The target is a TPR repeat protein from Rhodospirillales.

Target sequence: MKSLELWFLRTAAIVSLWLKRDAQAVSLWQRMLALDPGDTPENARIVASIAYSQAALGHPGEAVALLYRSLEMAPDQPANWFNLGYMLQQDGADEDAVLALSRATRLDPKLDRAWYGLALSLIRLGRVEDAVDALKRNTELQPLSPYGWYQLAHAHLRLGQRDEAETVIRRIAKFEPKVAQQLERETGIASGVNLPF

Starting minibinder sequence: MSKKAKKQVKEVLDTIKENPDMSLEQRKALLKGQLAKQVADGDITEEIQEKAAELLDEFDDEGIEAFVDAMMKGVKKQ

A model of the two together, with the target as the first chain:
């Protein structure tokens, strides 16, 4: 009968989330943990679900603590390392964010958002050479998204690498000419774009 | 939930209850379609959509009936 009770509790928790009743969802998740305790991958996912609901309830400190707990239970969760890193960035904890985002990229090298987030925290810490490496990975995974390329152009320029910055800006010009023009205005580096606006 | 989202969810649930000949996969598709609409309208997150869709994919007929009943009860309370 435990499996039927667990099935009912999970269903009720998902209904609660769909109806935006995060406090009810937390209570239901906690009942599931009490019914079938242990440091299992399934329970690690439940703890992470509680963390997200706590963040939605305006408790970001509890959310971070719960994500750390979930990742102690089951470390092979690249999406949850990324989400932890994102929450740490919002709190200004960039050194801890770099650790979490680095774990996400090691576990899933194709997680483009983790490479981008890692680069942003590295830039804020003044580790711009490391940020360039992360942005190259992001732009390889998302070659037609301007966000990673935009940051890469500025990171190259901060390192005094104007030729590399120009190459990046001209690359952007081929698929997002307005972003390349914005970079020209910000940096003074020619984009090769001749649009009137 | 917004007034628009509440009305739309209720309409989907009523459609499922009023059409007992609807296949399991048709009922799942209607519910997933409503999730997608609510994400597009900013009512719920993509994470909630993913979690709900995974749950729906596990359901048999009995599971979908229980889910619909729980959703109807929850919508009534809002």
């Amino acid at each position: 009968m435990k499996s039927l009770e667990l099935w009912f509790l999970r269903t009720a928790a998902i209904v609660s989330l769909w109806l935006k009743r995060d406090a009810q969802a937390v209570s239901l998740w906690q009942r599931m943990l009490a019914l079938d305790p242990g440091d299992t991958p399934e329970n690690a996912r439940i703890v992470a679900s509680i963390a997200y609901s706590q963040a939605a309830l305006g408790h970001p400190g509890e959310a971070v603590a719960l994500l750390y707990r979930s990742l102690e239970m089951a470390p092979d969760q690249p999406a949850n390392w990324f989400n932890l890193g994102y929450m740490l960035q919002q709190d200004g904890a960039d050194e801890d964010a770099v650790l979490a985002l680095s774990r996400a990229t090691r576990l899933d090298p194709k997680l483009d958002r983790a490479w981008y987030g890692l680069a942003l925290s590295l830039i804020r810490l003044g580790r711009v050479e490391d940020a360039v490496d992360a942005l190259k990975r992001n732009t390889e995974l998302q070659p037609l998204s301007p966000y990673g390329w935009y940051q890469l152009a500025h990171a190259h320029l901060r390192l005094g690498q104007r030729d590399e910055a120009e190459t990046v800006i001209r690359r952007i010009a081929k698929f997002e000419p307005k972003v390349a023009q914005q970079l020209e205005r910000e940096t003074g580096i020619a984009s090769g774009v001749n649009l009137p606006f | 939930m917004s007034k628009k989202a509440k009305k739309q969810v209720k309409e989907v649930l009523d459609t499922i209850k009023e059409n007992p000949d609807m296949s399991l996969e048709q009922r799942k598709a209607l519910l997933k379609g409503q999730l997608a609409k609510q994400v597009a309208d900013g009512d719920i997150t993509e994470e909630i959509q993913e979690k709900a869709a995974e749950l729906l994919d596990e359901f048999d007929d009995e599971g979908i009936e229980a889910f619909v009943d729980a959703m109807m009860k929850g919508v009534k309370k809002q």

Structures and binding changes alike were predicted by computer, not measured in the lab.

## Design 1: Position 47

Mutating the binder's glutamate 47 to histidine gave a far better predicted binder, which became the working design. In helix 3, the glutamate had only grazed the target's Tyr52 and Asn83. Histidine packed against Tyr52, probably because its ring suits an aromatic neighbour better than a carboxylate does. Elsewhere, binder Met71 gained contact with target Leu19, while binder Lys51 came near another positive charge, target Arg45.

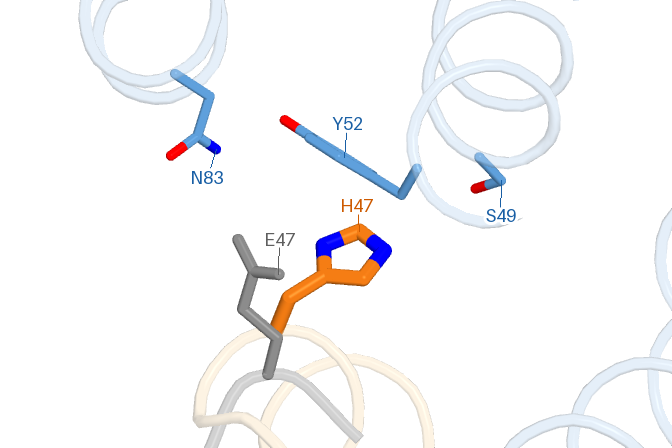
Binder glutamate 47 (gray) to histidine (orange), with target Ser49, Tyr52 and Asn83 in blue. Throughout, dashed lines are the polar contacts of just the one model drawn; the discussion ignores those that don't recur across predictions.

## Design 2: Position 38

Changing glutamine 38 to methionine was predicted to destabilize the complex severely, so glutamine stayed. From helix 2, it had hydrogen-bonded to the target's Trp18, and without it the binder could not be placed reliably. Methionine is similar in size but lacks the amide, which suggests that the hydrogen bond mattered.

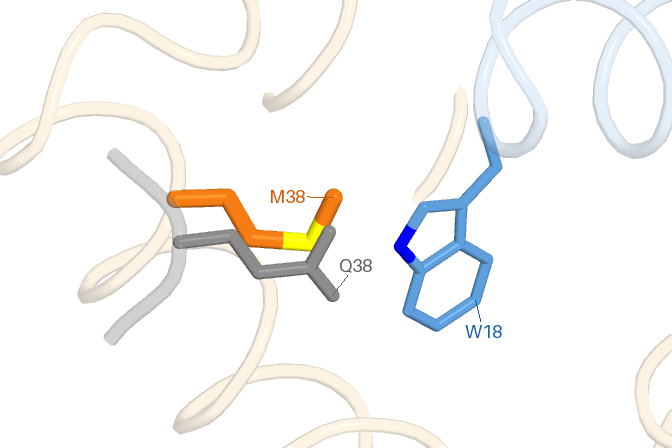
Glutamine 38 to methionine, beside target Trp18.

## Design 3: Positions 54 and 78

Together, glutamate 54 to aspartate and glutamine 78 to aspartate left the ranking about the same, and neither was kept. The shorter side chain at 54 lost a salt bridge to target Arg45. At the binder's tail, residue 78 traded a hydrogen bond to the backbone of target Leu19 for a salt bridge with target Arg21. The changes may have cancelled out, or each may have mattered little.

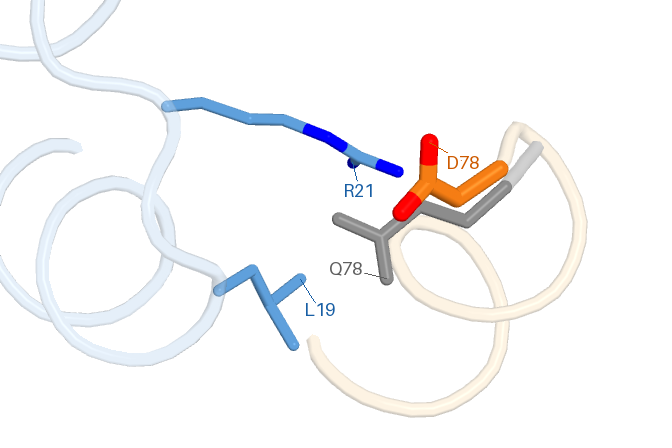
Glutamine 78 to aspartate, with target Leu19 and Arg21.

## Design 4: Positions 35 and 47

A design combining leucine 35 to aspartate with histidine 47 to arginine ranked far worse and was dropped. The leucine had rested against target Trp18 and the histidine against target Tyr52, but no dependable arrangement emerged for their replacements. Burying a charge beside tryptophan could be costly, as could losing the histidine ring, and the two effects could not be separated.

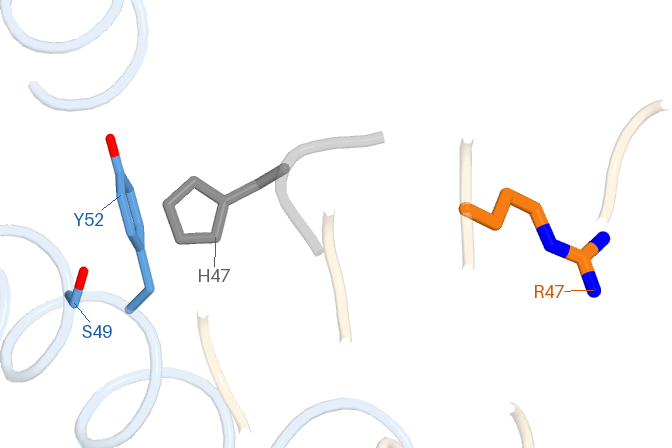
Histidine 47 to arginine, overlaid on the earlier design's pose, with target Ser49 and Tyr52.

## Design 5: Position 78

Glutamine 78 to phenylalanine made a poorer predicted binder and was not carried forward. The ring lay against the target's Leu19 and Arg21, but could not replace glutamine's hydrogen bond to the Leu19 backbone. Since aspartate had been tolerated here, this chain end may simply prefer a polar residue.

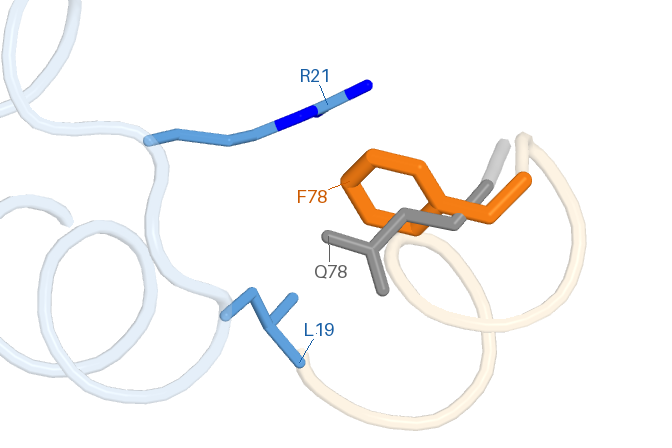
Glutamine 78 to phenylalanine, near target Leu19 and Arg21.

## Design 6: Position 63

With glycine 63 mutated to alanine, the design ranked far worse and was set aside. The glycine, in helix 4, had only brushed target Trp7, and the variant's position on the target was uncertain, so contacts do not explain the loss. There may be no room for a methyl group, or the backbone may need a shape that glycine adopts more easily.

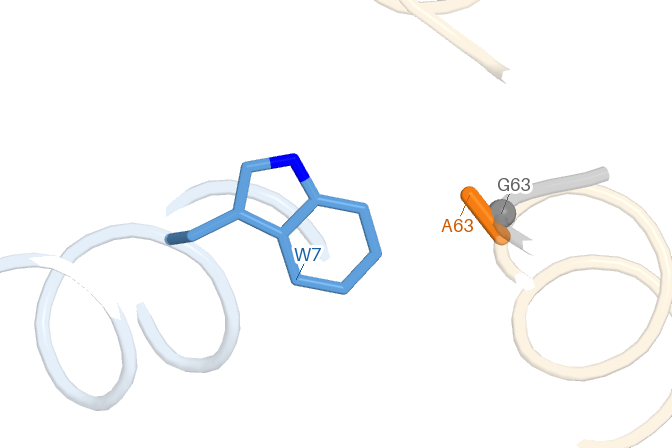
Glycine 63 to alanine, with target Trp7.

## Design 7: Positions 34 and 43

Pairing glutamine 34 to phenylalanine with aspartate 43 to phenylalanine was predicted to destabilize the complex greatly, and both were discarded. The glutamine had packed against target Trp18 from helix 2, while the aspartate, in a loop, had made a backbone hydrogen bond to target Lys20. The variant had no convincing binding mode. Either bulky ring might have crowded the interface or disturbed the binder's fold.

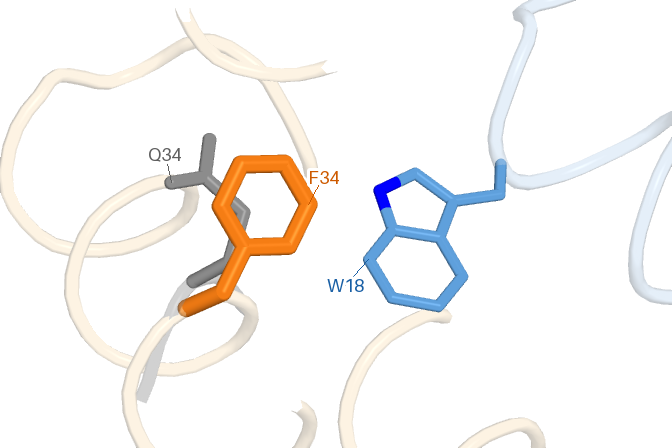
Glutamine 34 to phenylalanine, superimposed on the earlier design's pose beside target Trp18.

## Design 8: Positions 59 and 75

Phenylalanine 59 to leucine and valine 75 to leucine together produced a better predicted binder, the new working design. Loop residue 59 kept its contact with target Trp7. In helix 4, Leu75 settled against target Leu19, which the shorter valine had scarcely reached. That added hydrophobic contact is a plausible explanation, but neither mutation was tested alone.

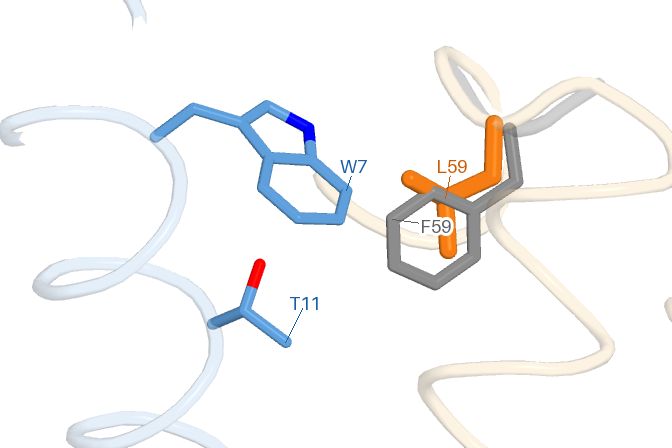
Phenylalanine 59 to leucine, with target Trp7 and Thr11.

## Design 9: Position 52

Trimming alanine 52 to glycine ranked far worse, so alanine remained. In helix 3, it had lightly touched the target's Ile14 and Trp18. Glycine kept only the faint Ile14 contact, and binder Leu55 lost its packing against target Arg10. Glycine's flexibility may also have weakened a helix that presents several interface residues.

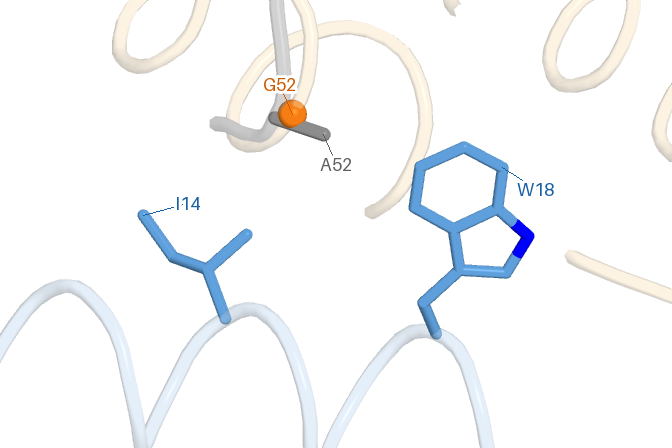
Alanine 52 to glycine, near target Ile14 and Trp18.

## Design 10: Positions 52 and 54

Mutating alanine 52 to leucine and glutamate 54 to lysine gave a far poorer predicted binder, leaving the working design unchanged. Its placement was too uncertain to assign contacts. Leucine may have overfilled the space by target Ile14 and Trp18, while lysine put a positive charge where glutamate had paired with target Arg45. Either could account for the result.

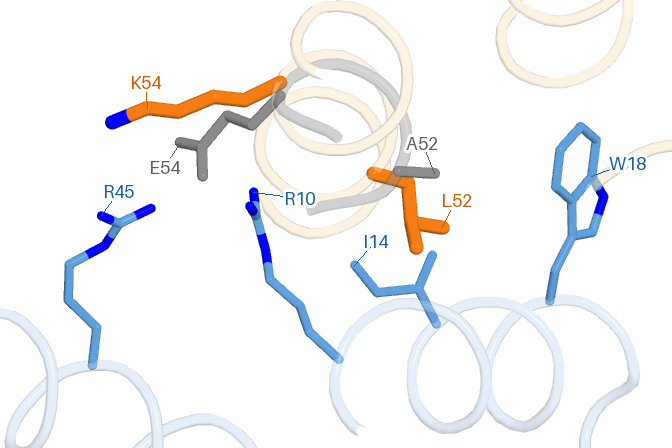
Alanine 52 to leucine and glutamate 54 to lysine, overlaid on the earlier design's pose, with target Arg10, Ile14, Trp18 and Arg45.

## Design 11: Position 78

Shortening glutamine 78 to asparagine made no appreciable difference to predicted binding and was not adopted. In this working design the glutamine only skimmed target Arg21, as did asparagine. Elsewhere, binder Glu46 gained a salt bridge to target Arg113, while target Arg45 lost both its bridge to binder Glu54 and its like-charge encounter with binder Lys51.

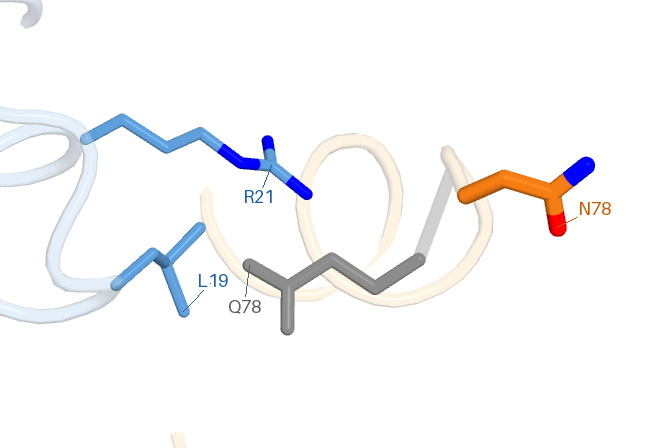
Glutamine 78 to asparagine, with target Leu19 and Arg21.

## Design 12: Position 54

On its own, glutamate 54 to aspartate ranked level with the working design, which kept its glutamate. The salt bridge to target Arg45 disappeared again, but binder Lys51 also no longer sat close to that arginine. The bridge may have been worth little, or reduced repulsion may have offset its loss.

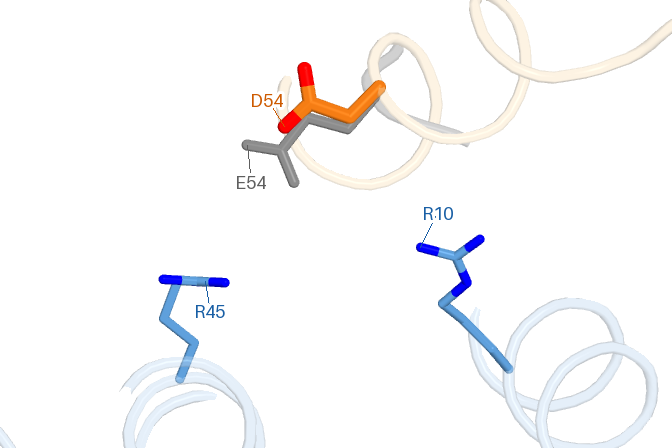
Glutamate 54 to aspartate, with target Arg10 and Arg45.

## Design 13: Position 67

Phenylalanine 67 to isoleucine was predicted to destabilize the complex sharply and was rejected. From helix 4, the ring had covered target Val15 and Trp18, whereas isoleucine met Val15 and Thr11. Binder Ala52 and Leu56 picked up contact with Trp18, but Gln34 lost it. Binder Leu55 and Met71 also parted from target Arg10 and Leu19, respectively. The large ring seems to have organized the packing around the tryptophan.

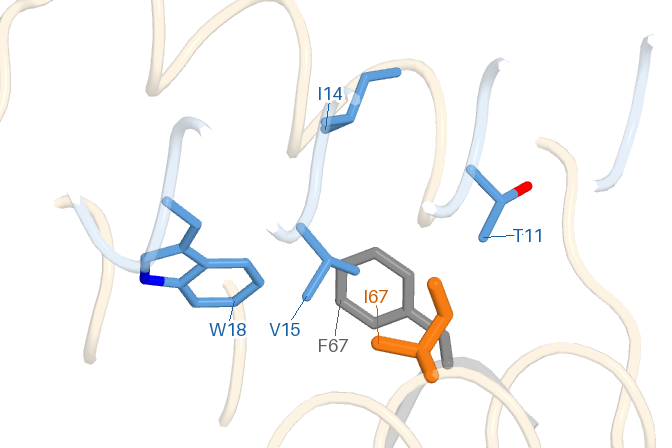
Phenylalanine 67 to isoleucine, among target Thr11, Ile14, Val15 and Trp18.

## Design 14: Position 51

Switching lysine 51 to phenylalanine was predicted to stabilize the complex, and this became the working design. The lysine, in helix 3, had held its positive charge near target Arg45. Phenylalanine instead packed against that arginine and the target's Ile14 and Trp29, probably both relieving repulsion and burying nonpolar surface. Binder Ala52 also gained packing against target Trp18, and target Arg10 exchanged its contact with binder Leu55 for a salt bridge to Glu54.

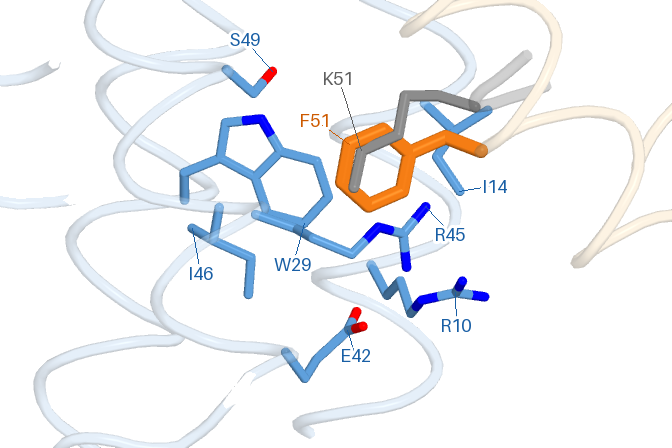
Lysine 51 to phenylalanine, with target residues including Arg10, Ile14, Trp29 and Arg45.

## Design 15: Position 59

After mutation of leucine 59 to valine, predicted binding was essentially unchanged, and leucine was retained. The shorter valine made no consistent contact with target Trp7, and binder Ala52 lost its packing against target Trp18. Neither contact appears to have been essential.

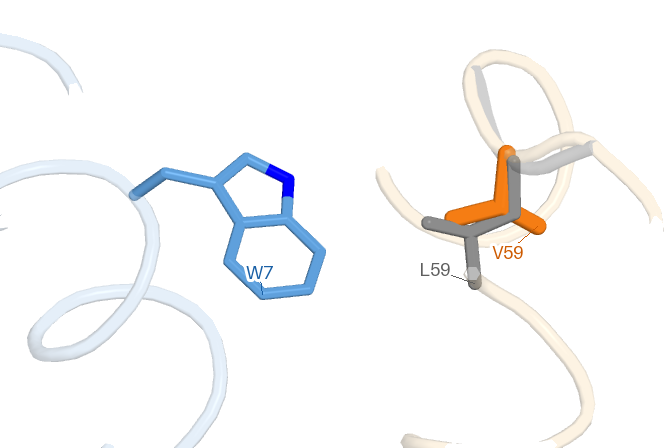
Leucine 59 to valine, beside target Trp7.

## What the predictions favor

Design 14 was the best overall, with a confidently predicted interface, and ranked far better than the start. It carried glutamate 47 to histidine, lysine 51 to phenylalanine, phenylalanine 59 to leucine and valine 75 to leucine.

Final sequence: MSKKAKKQVKEVLDTIKENPDMSLEQRKALLKGQLAKQVADGDITEHIQEFAAELLDELDDEGIEAFVDAMMKGLKKQ

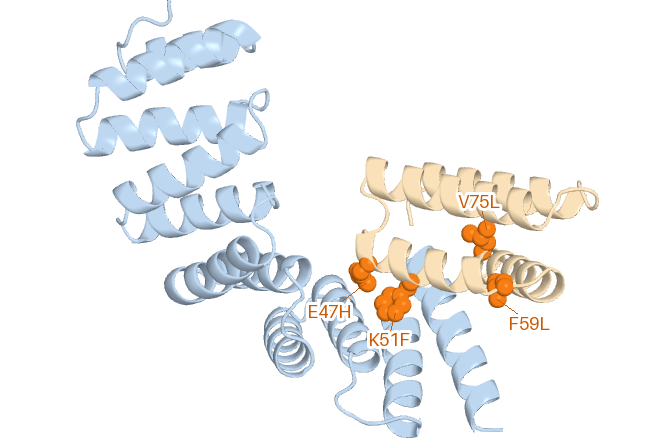
The final complex, with the target pale blue, the binder pale orange and side chains that differ from the start as orange spheres.

The predictions favor a binder that surrounds the target's Trp18, with Leu31, Gln34, Leu35 and Met71 packed against it, a hydrogen-bonding glutamine at 38 and an aromatic ring at 67. Along helix 3, they favor histidine at 47 against target Tyr52, and phenylalanine at 51 against target Ile14, Trp29 and Arg45. Leucines at binder positions 59 and 75 were favored as a pair, though 59 also accepted valine. Either acidic residue served at 54, and polar residues suited 78.

They argue against replacing the binder's Gly63 with alanine or Ala52 with glycine, and against phenylalanine at 78 or a positive charge facing target Arg45. Aspartate at 35, arginine at 47, leucine at 52, lysine at 54 and phenylalanine at 34 or 43 also look risky, although each was seen only alongside another mutation.